Student: The target is a ComF family protein from Ructibacterium gallinarum, possibly just one domain of it: MKKCDFCRVYPNLPFERICSAYVYEGKAKEALKRFKRERYQGYAQEFAEYLKAVVEYDCTNVKFDVVISVPPRPERMKKEGYDQARCLAKELAGRMNVTYLESVMRQKEKRAKQSGLGRAARMKNVKGNYVVRKPEEIAGKVVLLVDDICTTRATFLECAKMLKEAEAAAVYCASAATTI

The starting design is a 73-residue minibinder: SRKEKRKELLKDFRKYLKNKKKYSEKVKEQLAKSKSEDEELSEEDKKEHKKQAKKFRKAFKKHEDKWLDFIMQ

The two are predicted to dock like this:
Amino acid sequence: MKKCDFCRVYPNLPFERICSAYVYEGKAKEALKRFKRERYQGYAQEFAEYLKAVVEYDCTNVKFDVVISVPPRPERMKKEGYDQARCLAKELAGRMNVTYLESVMRQKEKRAKQSGLGRAARMKNVKGNYVVRKPEEIAGKVVLLVDDICTTRATFLECAKMLKEAEAAAVYCASAATTI
Amino acid sequence: SRKEKRKELLKDFRKYLKNKKKYSEKVKEQLAKSKSEDEELSEEDKKEHKKQAKKFRKAFKKHEDKWLDFIMQ
Repeated sequence: MKKCDFCRVYPNLPFERICSAYVYEGKAKEALKRFKRERYQGYAQEFAEYLKAVVEYDCTNVKFDVVISVPPRPERMKKEGYDQARCLAKELAGRMNVTYLESVMRQKEKRAKQSGLGRAARMKNVKGNYVVRKPEEIAGKVVLLVDDICTTRATFLECAKMLKEAEAAAVYCASAATTI
Repeated sequence: SRKEKRKELLKDFRKYLKNKKKYSEKVKEQLAKSKSEDEELSEEDKKEHKKQAKKFRKAFKKHEDKWLDFIMQ
């Protein structure tokens, strides 16, 4: 069934809502590429200000307990050493007067070769690409999970699933941009 | 000044968000009524919602472009 633009509520999913400040096209796409390439510290501040407005209006009357960020791929951190989602999440949390929690989640490193592993072992290695390292900080909490770009819902879905398994009371998602 | 322009852009965007939220609440009420009466929305209502969604998306993009032009200066 087609969803209307005003009915984007996600029943039976591990997150309540995804809020995005921009559509990832045109000027927004150029700005995000520039900010990632140039590592301009100011992008987090400006995108957070705009995203704050979106979150406040889309999530009216929601009291967030903590803000966390989607962790970067390990290979990206080794190469770049810059975590755009973290920077955005910290700026957003400060503007909303909500606690930002460092390093709550980690993305598992891809294993180089898994030759000789059976199908079940390979499925286990791929399943749950994210780990909650601090489940006691999440239990009972209303969590705002932040990423820079939402291309599909797969990353938010996987992260939110792990947060719910760590007993988060609710998970809301926000990104600077989305491809939809 | 640049500070005043920034405040104006954010104020205009927040006004847009408020209007969009008000319309979204109107649609939610209509859908809740339709569900409690076990009826689908009329084709006229579905068409009107598509029209309004398009108008809000266009306005959203316009606010986006103004903001991005401002911060990329």

How does it sit?

Tutor: Two binder helices lie against the target. The first rests F13 and L17 on the target helix bearing Y50, A53 and Y57, and a later stretch reaches the target's F6. The second sets F60, E64, W67 and L68 around the target's Y22. All the structures and effects here come from prediction, so real binding may differ.

Student: The first step is L17Q. The binder's L17 lies against the target's A53 and Y57. What happens?

Tutor: It is predicted to diminish binding sharply, and the binder has no reliable placement. A polar amide probably suits this nonpolar patch poorly. The starting design remains the incumbent, the best so far, and each step builds on the incumbent.

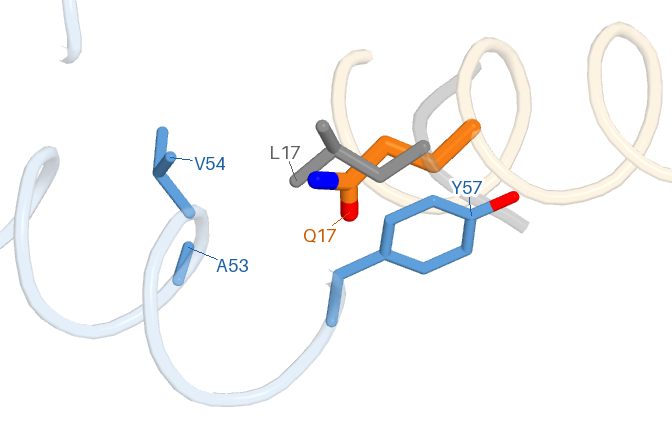
L17Q beside the target's A53, V54 and Y57, with the old side chain gray, the new one orange and target residues blue. Throughout, dashed lines are the polar contacts of just the one model drawn; the discussion ignores those that don't recur across predictions.

Student: Next come Y23W, F56I and F60L. The binder's Y23 and F56 touch the target's F6, while its F60 covers the target's A21, Y22 and V23.

Tutor: Together they diminish predicted binding. None of the new side chains holds a lasting contact. The smaller ones may fall short of the surface, but the blame can't be divided.

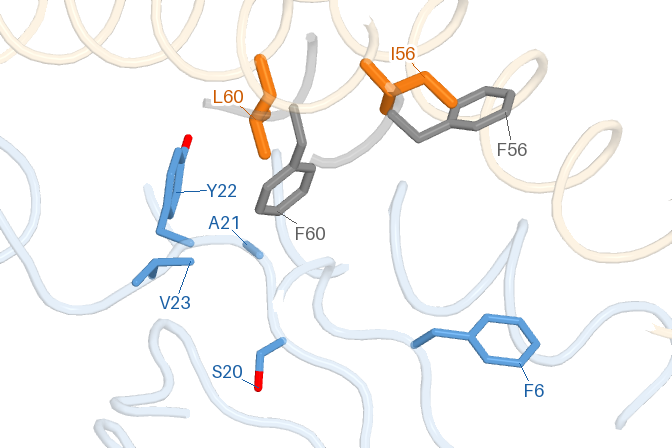
F60L and F56I with the target's F6 and S20 through V23.

Student: What about R6K, L10I and K61N? The binder's R6 forms a salt bridge with the target's E46, L10 meets its E49, and K61 grazes its E25 and K27.

Tutor: This set is expected to diminish binding. K6 keeps the bridge but sits near the target's positive R95, I10 touches the target's E49 and Y50, and N61 loses touch. The binder's H63 also loses its backbone hydrogen bond to Y50, which may contribute.

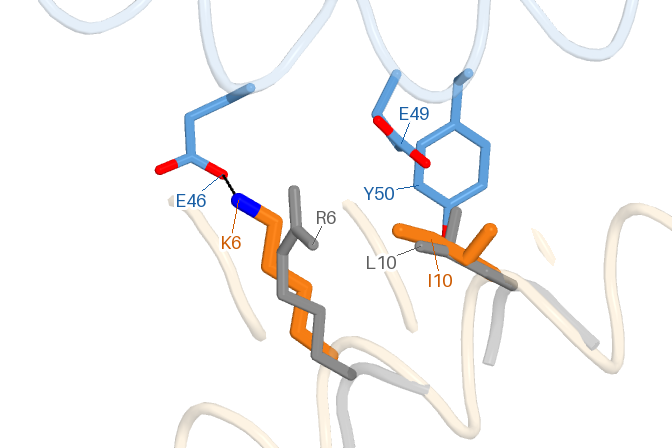
L10I and R6K near the target's E46, E49 and Y50.

Student: And R14E, L17N and L31I? The binder's R14 and L17 both rest on the target's A53 and Y57. R14 also pairs with the target's E56, close to its K52, and L31 touches its C7.

Tutor: Predicted binding is greatly diminished, and the placement becomes uncertain. Glutamate could repel the target's E56, and asparagine again puts an amide on the nonpolar patch. Either might be enough.

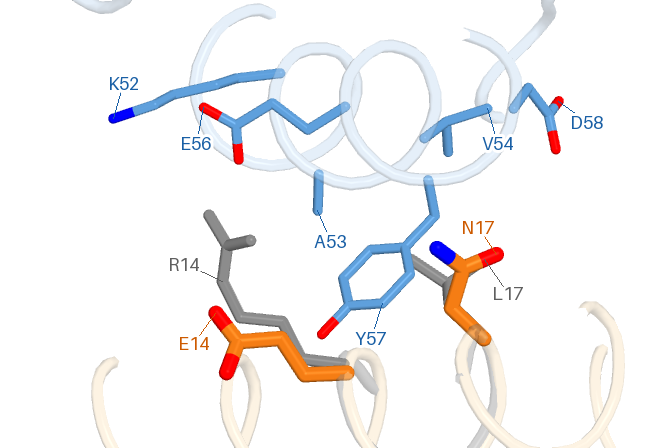
R14E and L17N laid onto the earlier pose, with the target's K52, A53, V54, E56, Y57 and D58.

Student: Suppose those two residues over the target's A53 and Y57 change another way, with R14V and L17M?

Tutor: That is predicted to diminish binding heavily. V14 keeps only the target's Y57 and cannot bridge to E56, while M17 trades A53 for V54. Further along, the binder loses contacts with the target's F6 and C7. Greasy side chains alone seem insufficient here.

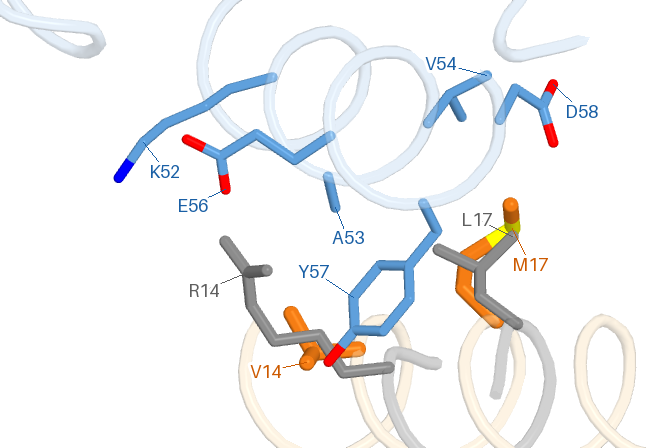
R14V and L17M beside the target's K52, A53, V54, E56, Y57 and D58.

Student: Now R14E, S24M and E64W. The binder's R14 bridges to the target's E56, S24 touches its F6, and E64 lies on its Y22 while hydrogen bonding to its V23 backbone.

Tutor: The combination strongly diminishes expected binding, leaving no dependable pose. Besides the charge reversal, a bulky tryptophan may disrupt that backbone bond, though no edit is isolated.

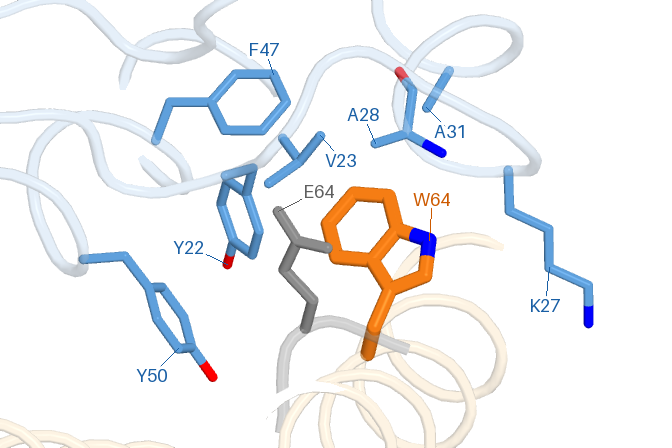
E64W among the target's Y22, V23, K27, A28, A31, F47 and Y50.

Student: How do F13Y, K21L and H63F fare? The binder's F13 sits on the target's Y50, A53 and V54, K21 on its Y57 and T60, and H63 has that backbone bond to Y50.

Tutor: They are predicted to diminish binding by a wide margin. Y13 loses V54, L21 loses T60, and F63 merely brushes Y50. One possibility is that tyrosine's hydroxyl fits badly in a nonpolar spot.

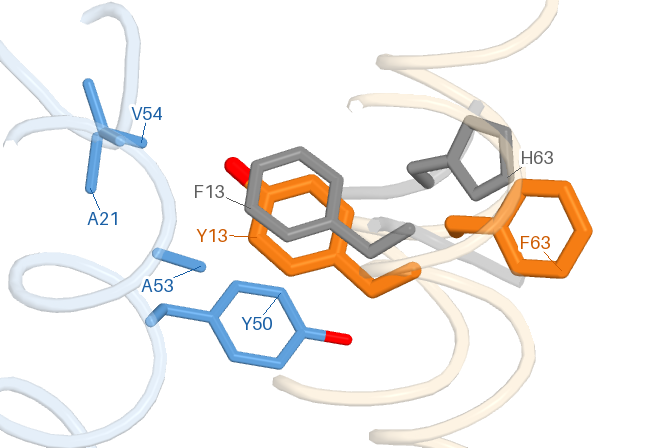
F13Y and H63F with the target's A21, Y50, A53 and V54.

Student: Then V27E alone, where the binder's valine touches the target's F6.

Tutor: Binding is predicted to diminish steeply, with no clear docking position. Burying a charge beside an aromatic ring is costly, and the edit might also disturb the binder's own fold.

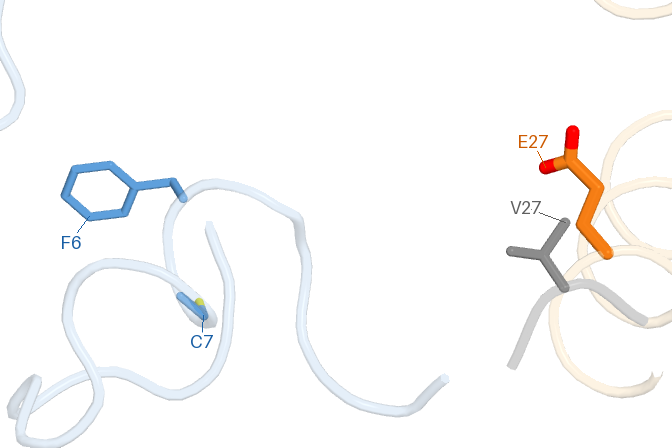
V27E next to the target's F6 and C7.

Student: What does R6M do? The binder's arginine pairs with the target's E46.

Tutor: It greatly diminishes predicted binding, and the model cannot place the binder with confidence. Methionine is long but uncharged, so the salt bridge probably matters. Lysine kept that bridge earlier, in a set that fell less far.

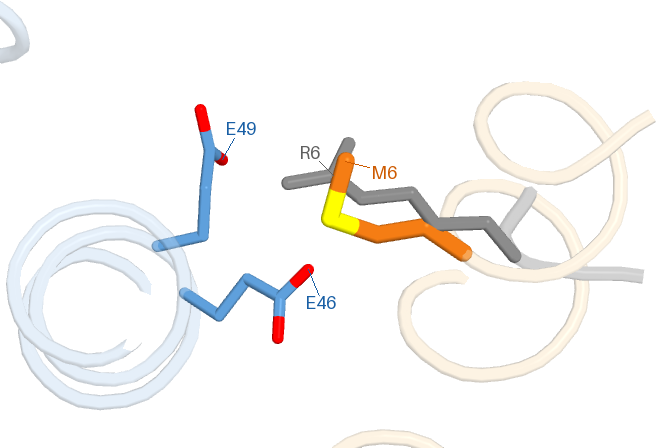
R6M facing the target's E46 and E49.

Student: Next are F13L, Y23A and D69Y. The binder's F13 covers the target's Y50, A53 and V54, Y23 touches its F6, and D69 forms a salt bridge with its K27.

Tutor: Expected binding is much diminished, and no trustworthy pose emerges. Two rings and a charge pair go at once, so any of them could be responsible.

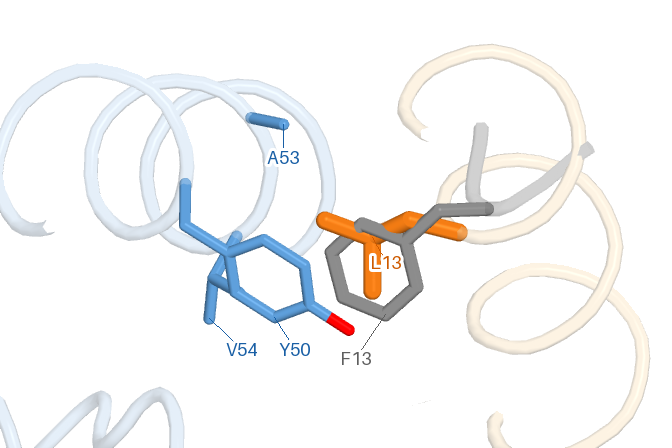
F13L beside the target's Y50, A53 and V54.

Student: And L31M with F56L? The binder's L31 touches the target's C7, and F56 its F6.

Tutor: The pair is predicted to diminish binding. Neither replacement stays in contact, and the binder's Y23 and S24 also leave F6, suggesting that this end loosens. The starting design is still the incumbent.

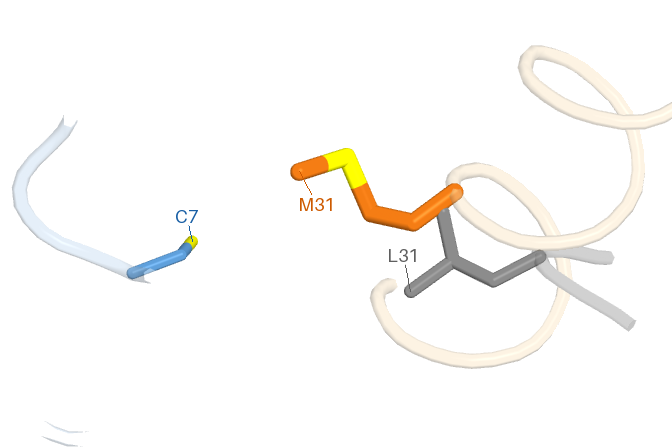
L31M near the target's C7.

Student: What about K20R? The binder's lysine rests against the target's F6.

Tutor: This edit is predicted to boost binding, and the variant becomes the incumbent. R20 keeps F6 and adds a salt bridge to the target's D58. Arginine's longer reach and broad charged tip probably make that possible, outweighing lost contacts around the target's D5, F6 and C7.

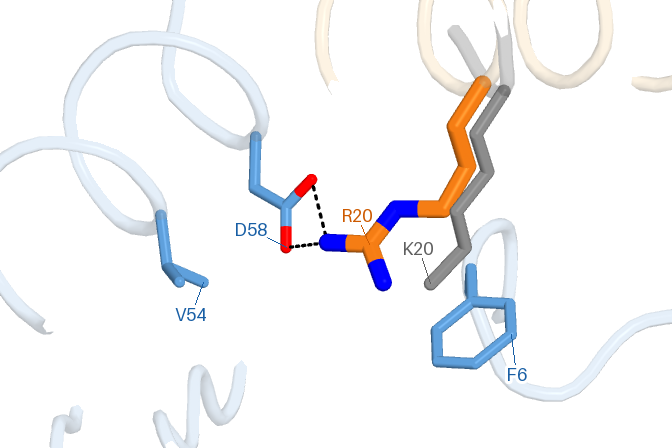
K20R with the target's F6, V54 and D58.

Student: With R20 in place, the step is R14K, L41M and R57Q. The binder's R14 lies on the target's A53 and Y57 and bridges to its E56, loop residue L41 touches its M1, and R57 bridges to its D5.

Tutor: Predicted binding is essentially unchanged, so the incumbent stays. K14 still lies on A53 and Y57, M41 loses contact, and Q57 only skims the target's M1 and F6. Both salt bridges vanish, so neither seems essential. Position 14 may mainly need a long, positive side chain.

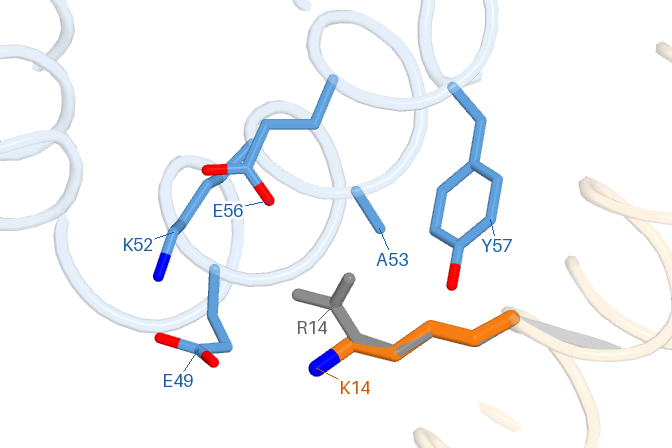
R14K beside the target's E49, K52, A53, E56 and Y57.

Student: Now L17F. In the incumbent, the binder's L17 touches the target's A53, V54 and Y57.

Tutor: A large loss follows: the edit is predicted to diminish binding severely. F17 keeps only V54, and the binder's R14 comes off A53. The ring is probably too bulky. With the glutamine, asparagine and methionine variants, this suggests a site that needs leucine's shape as well as its greasiness.

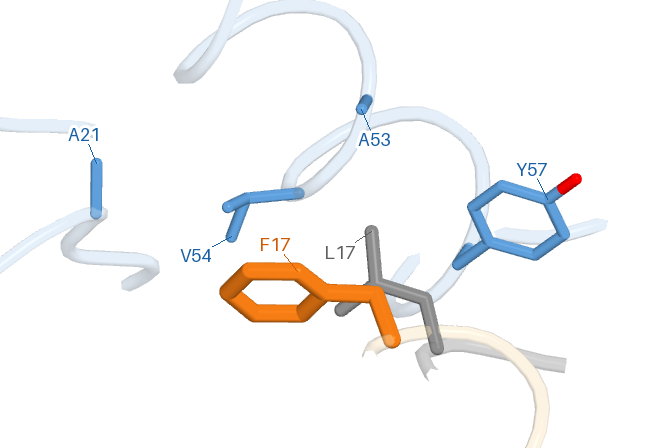
L17F among the target's A21, A53, V54 and Y57.

Student: What of L31E and R57L? The binder's L31 now touches the target's M1, and R57 pairs with its D5.

Tutor: They boost predicted binding and join R20 in the new incumbent. E31 touches the target's M1 and K3, L57 meets its F6 and I180, and the binder's K61 settles on the target's V23. The added nonpolar contact may be worth more than the lost bridge, and glutamate may suit a lysine neighbour, but the credit can't be split.

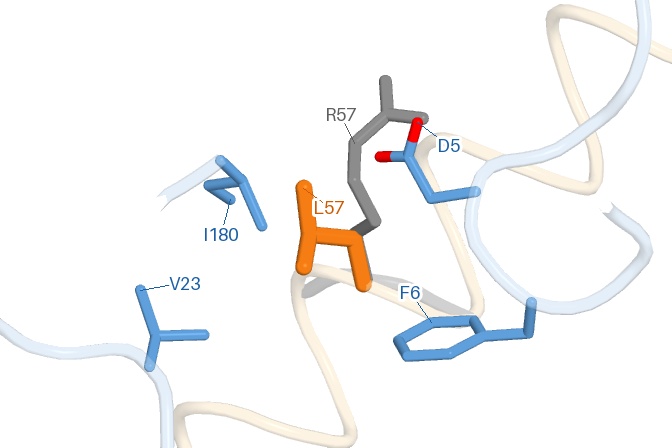
R57L with the target's D5, F6, V23 and I180.

Student: Then F13L and Y16A. The binder's F13 spans the target's Y50, A53 and V54, while Y16 only grazes its F6.

Tutor: Binding is expected to diminish markedly, and the incumbent holds. The binder shifts position, L13 retains only Y50, and A16 has no lasting contact. Every variant replacing F13 has fared badly, which suggests its ring matters, although it never changes alone.

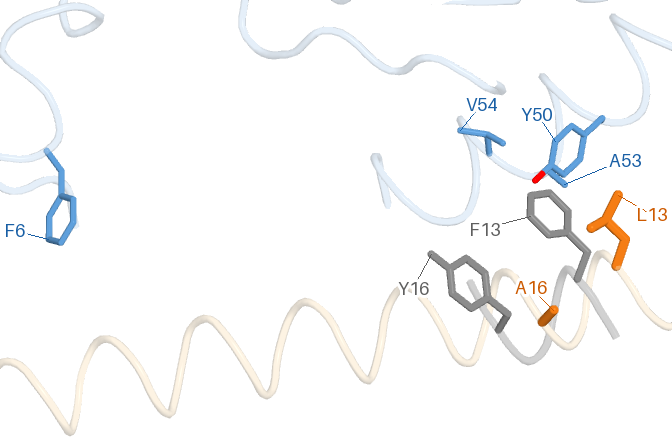
F13L and Y16A with the target's F6, Y50, A53 and V54.

Student: And L68F? The binder's L68 nestles against the target's Y22, K27 and A28.

Tutor: It is predicted to diminish binding, so it isn't kept. F68 adds the target's A31 and F47, but the binder's M72 and I71 lose those same partners. The larger ring seems to crowd out its neighbours.

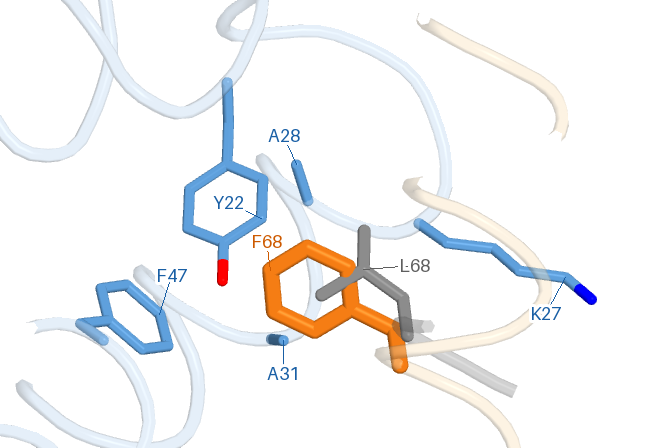
L68F among the target's Y22, K27, A28, A31 and F47.

Student: Next come L57F, E64Q and D65E. The binder's L57 touches the target's F6 and I180, E64 lies on its Y22 and bonds to its V23 backbone, and D65 brushes its K27.

Tutor: The trio is predicted to boost binding and becomes the incumbent. F57 moves onto the target's V23. Q64 keeps the old contacts, leans on V23 too, and adds a backbone hydrogen bond with the target's Y50. E65 has no stable partner. A neutral amide may be easier to bury than a carboxylate, though these edits aren't separated.

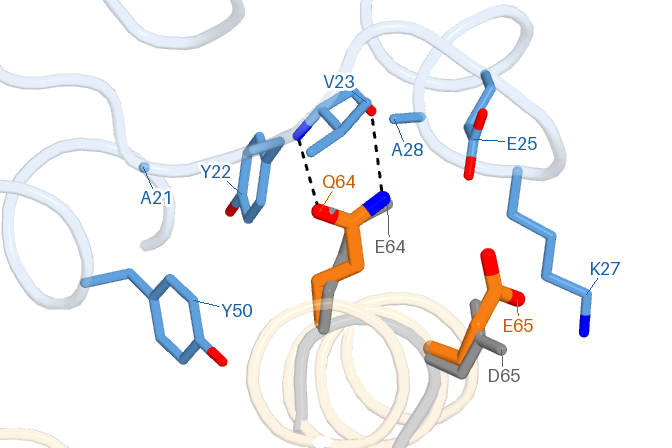
E64Q and D65E near the target's A21, Y22, V23, E25, K27, A28 and Y50.

Student: Which design is best overall?

Tutor: That last incumbent, carrying K20R, L31E, R57F, E64Q and D65E. Its predicted binding is far stronger than the start's, and its interface is confidently modelled. Its sequence is: SRKEKRKELLKDFRKYLKNRKKYSEKVKEQEAKSKSEDEELSEEDKKEHKKQAKKFFKAFKKHQEKWLDFIMQ

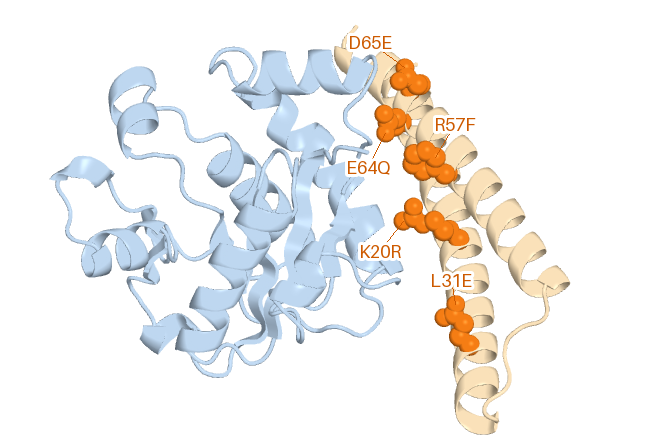
The whole final complex, with the target pale blue, the binder pale orange and side chains that differ from the start as orange spheres.

Student: So what does this target want from a binder?

Tutor: On the binder's first helix, the predictions favor F13 and L17 over the target's Y50, A53, V54 and Y57. Around them they favor positive side chains: R6 for the target's E46, R20 for its D58, and arginine or perhaps lysine at 14.

On the second helix, they favor F60 and L68 around the target's Y22, alongside the untested W67, I71 and M72, with D69 paired to the target's K27. Nonpolar residues at binder position 57 and glutamine at 64 look helpful, though only in combination with other edits.

They argue against polar or bulky replacements for the binder's L17, a larger ring at 68, losing the charge at 6, and glutamate at 27 or probably 14. Extra contacts are no predicted gain if they cost the neighbouring side chains theirs.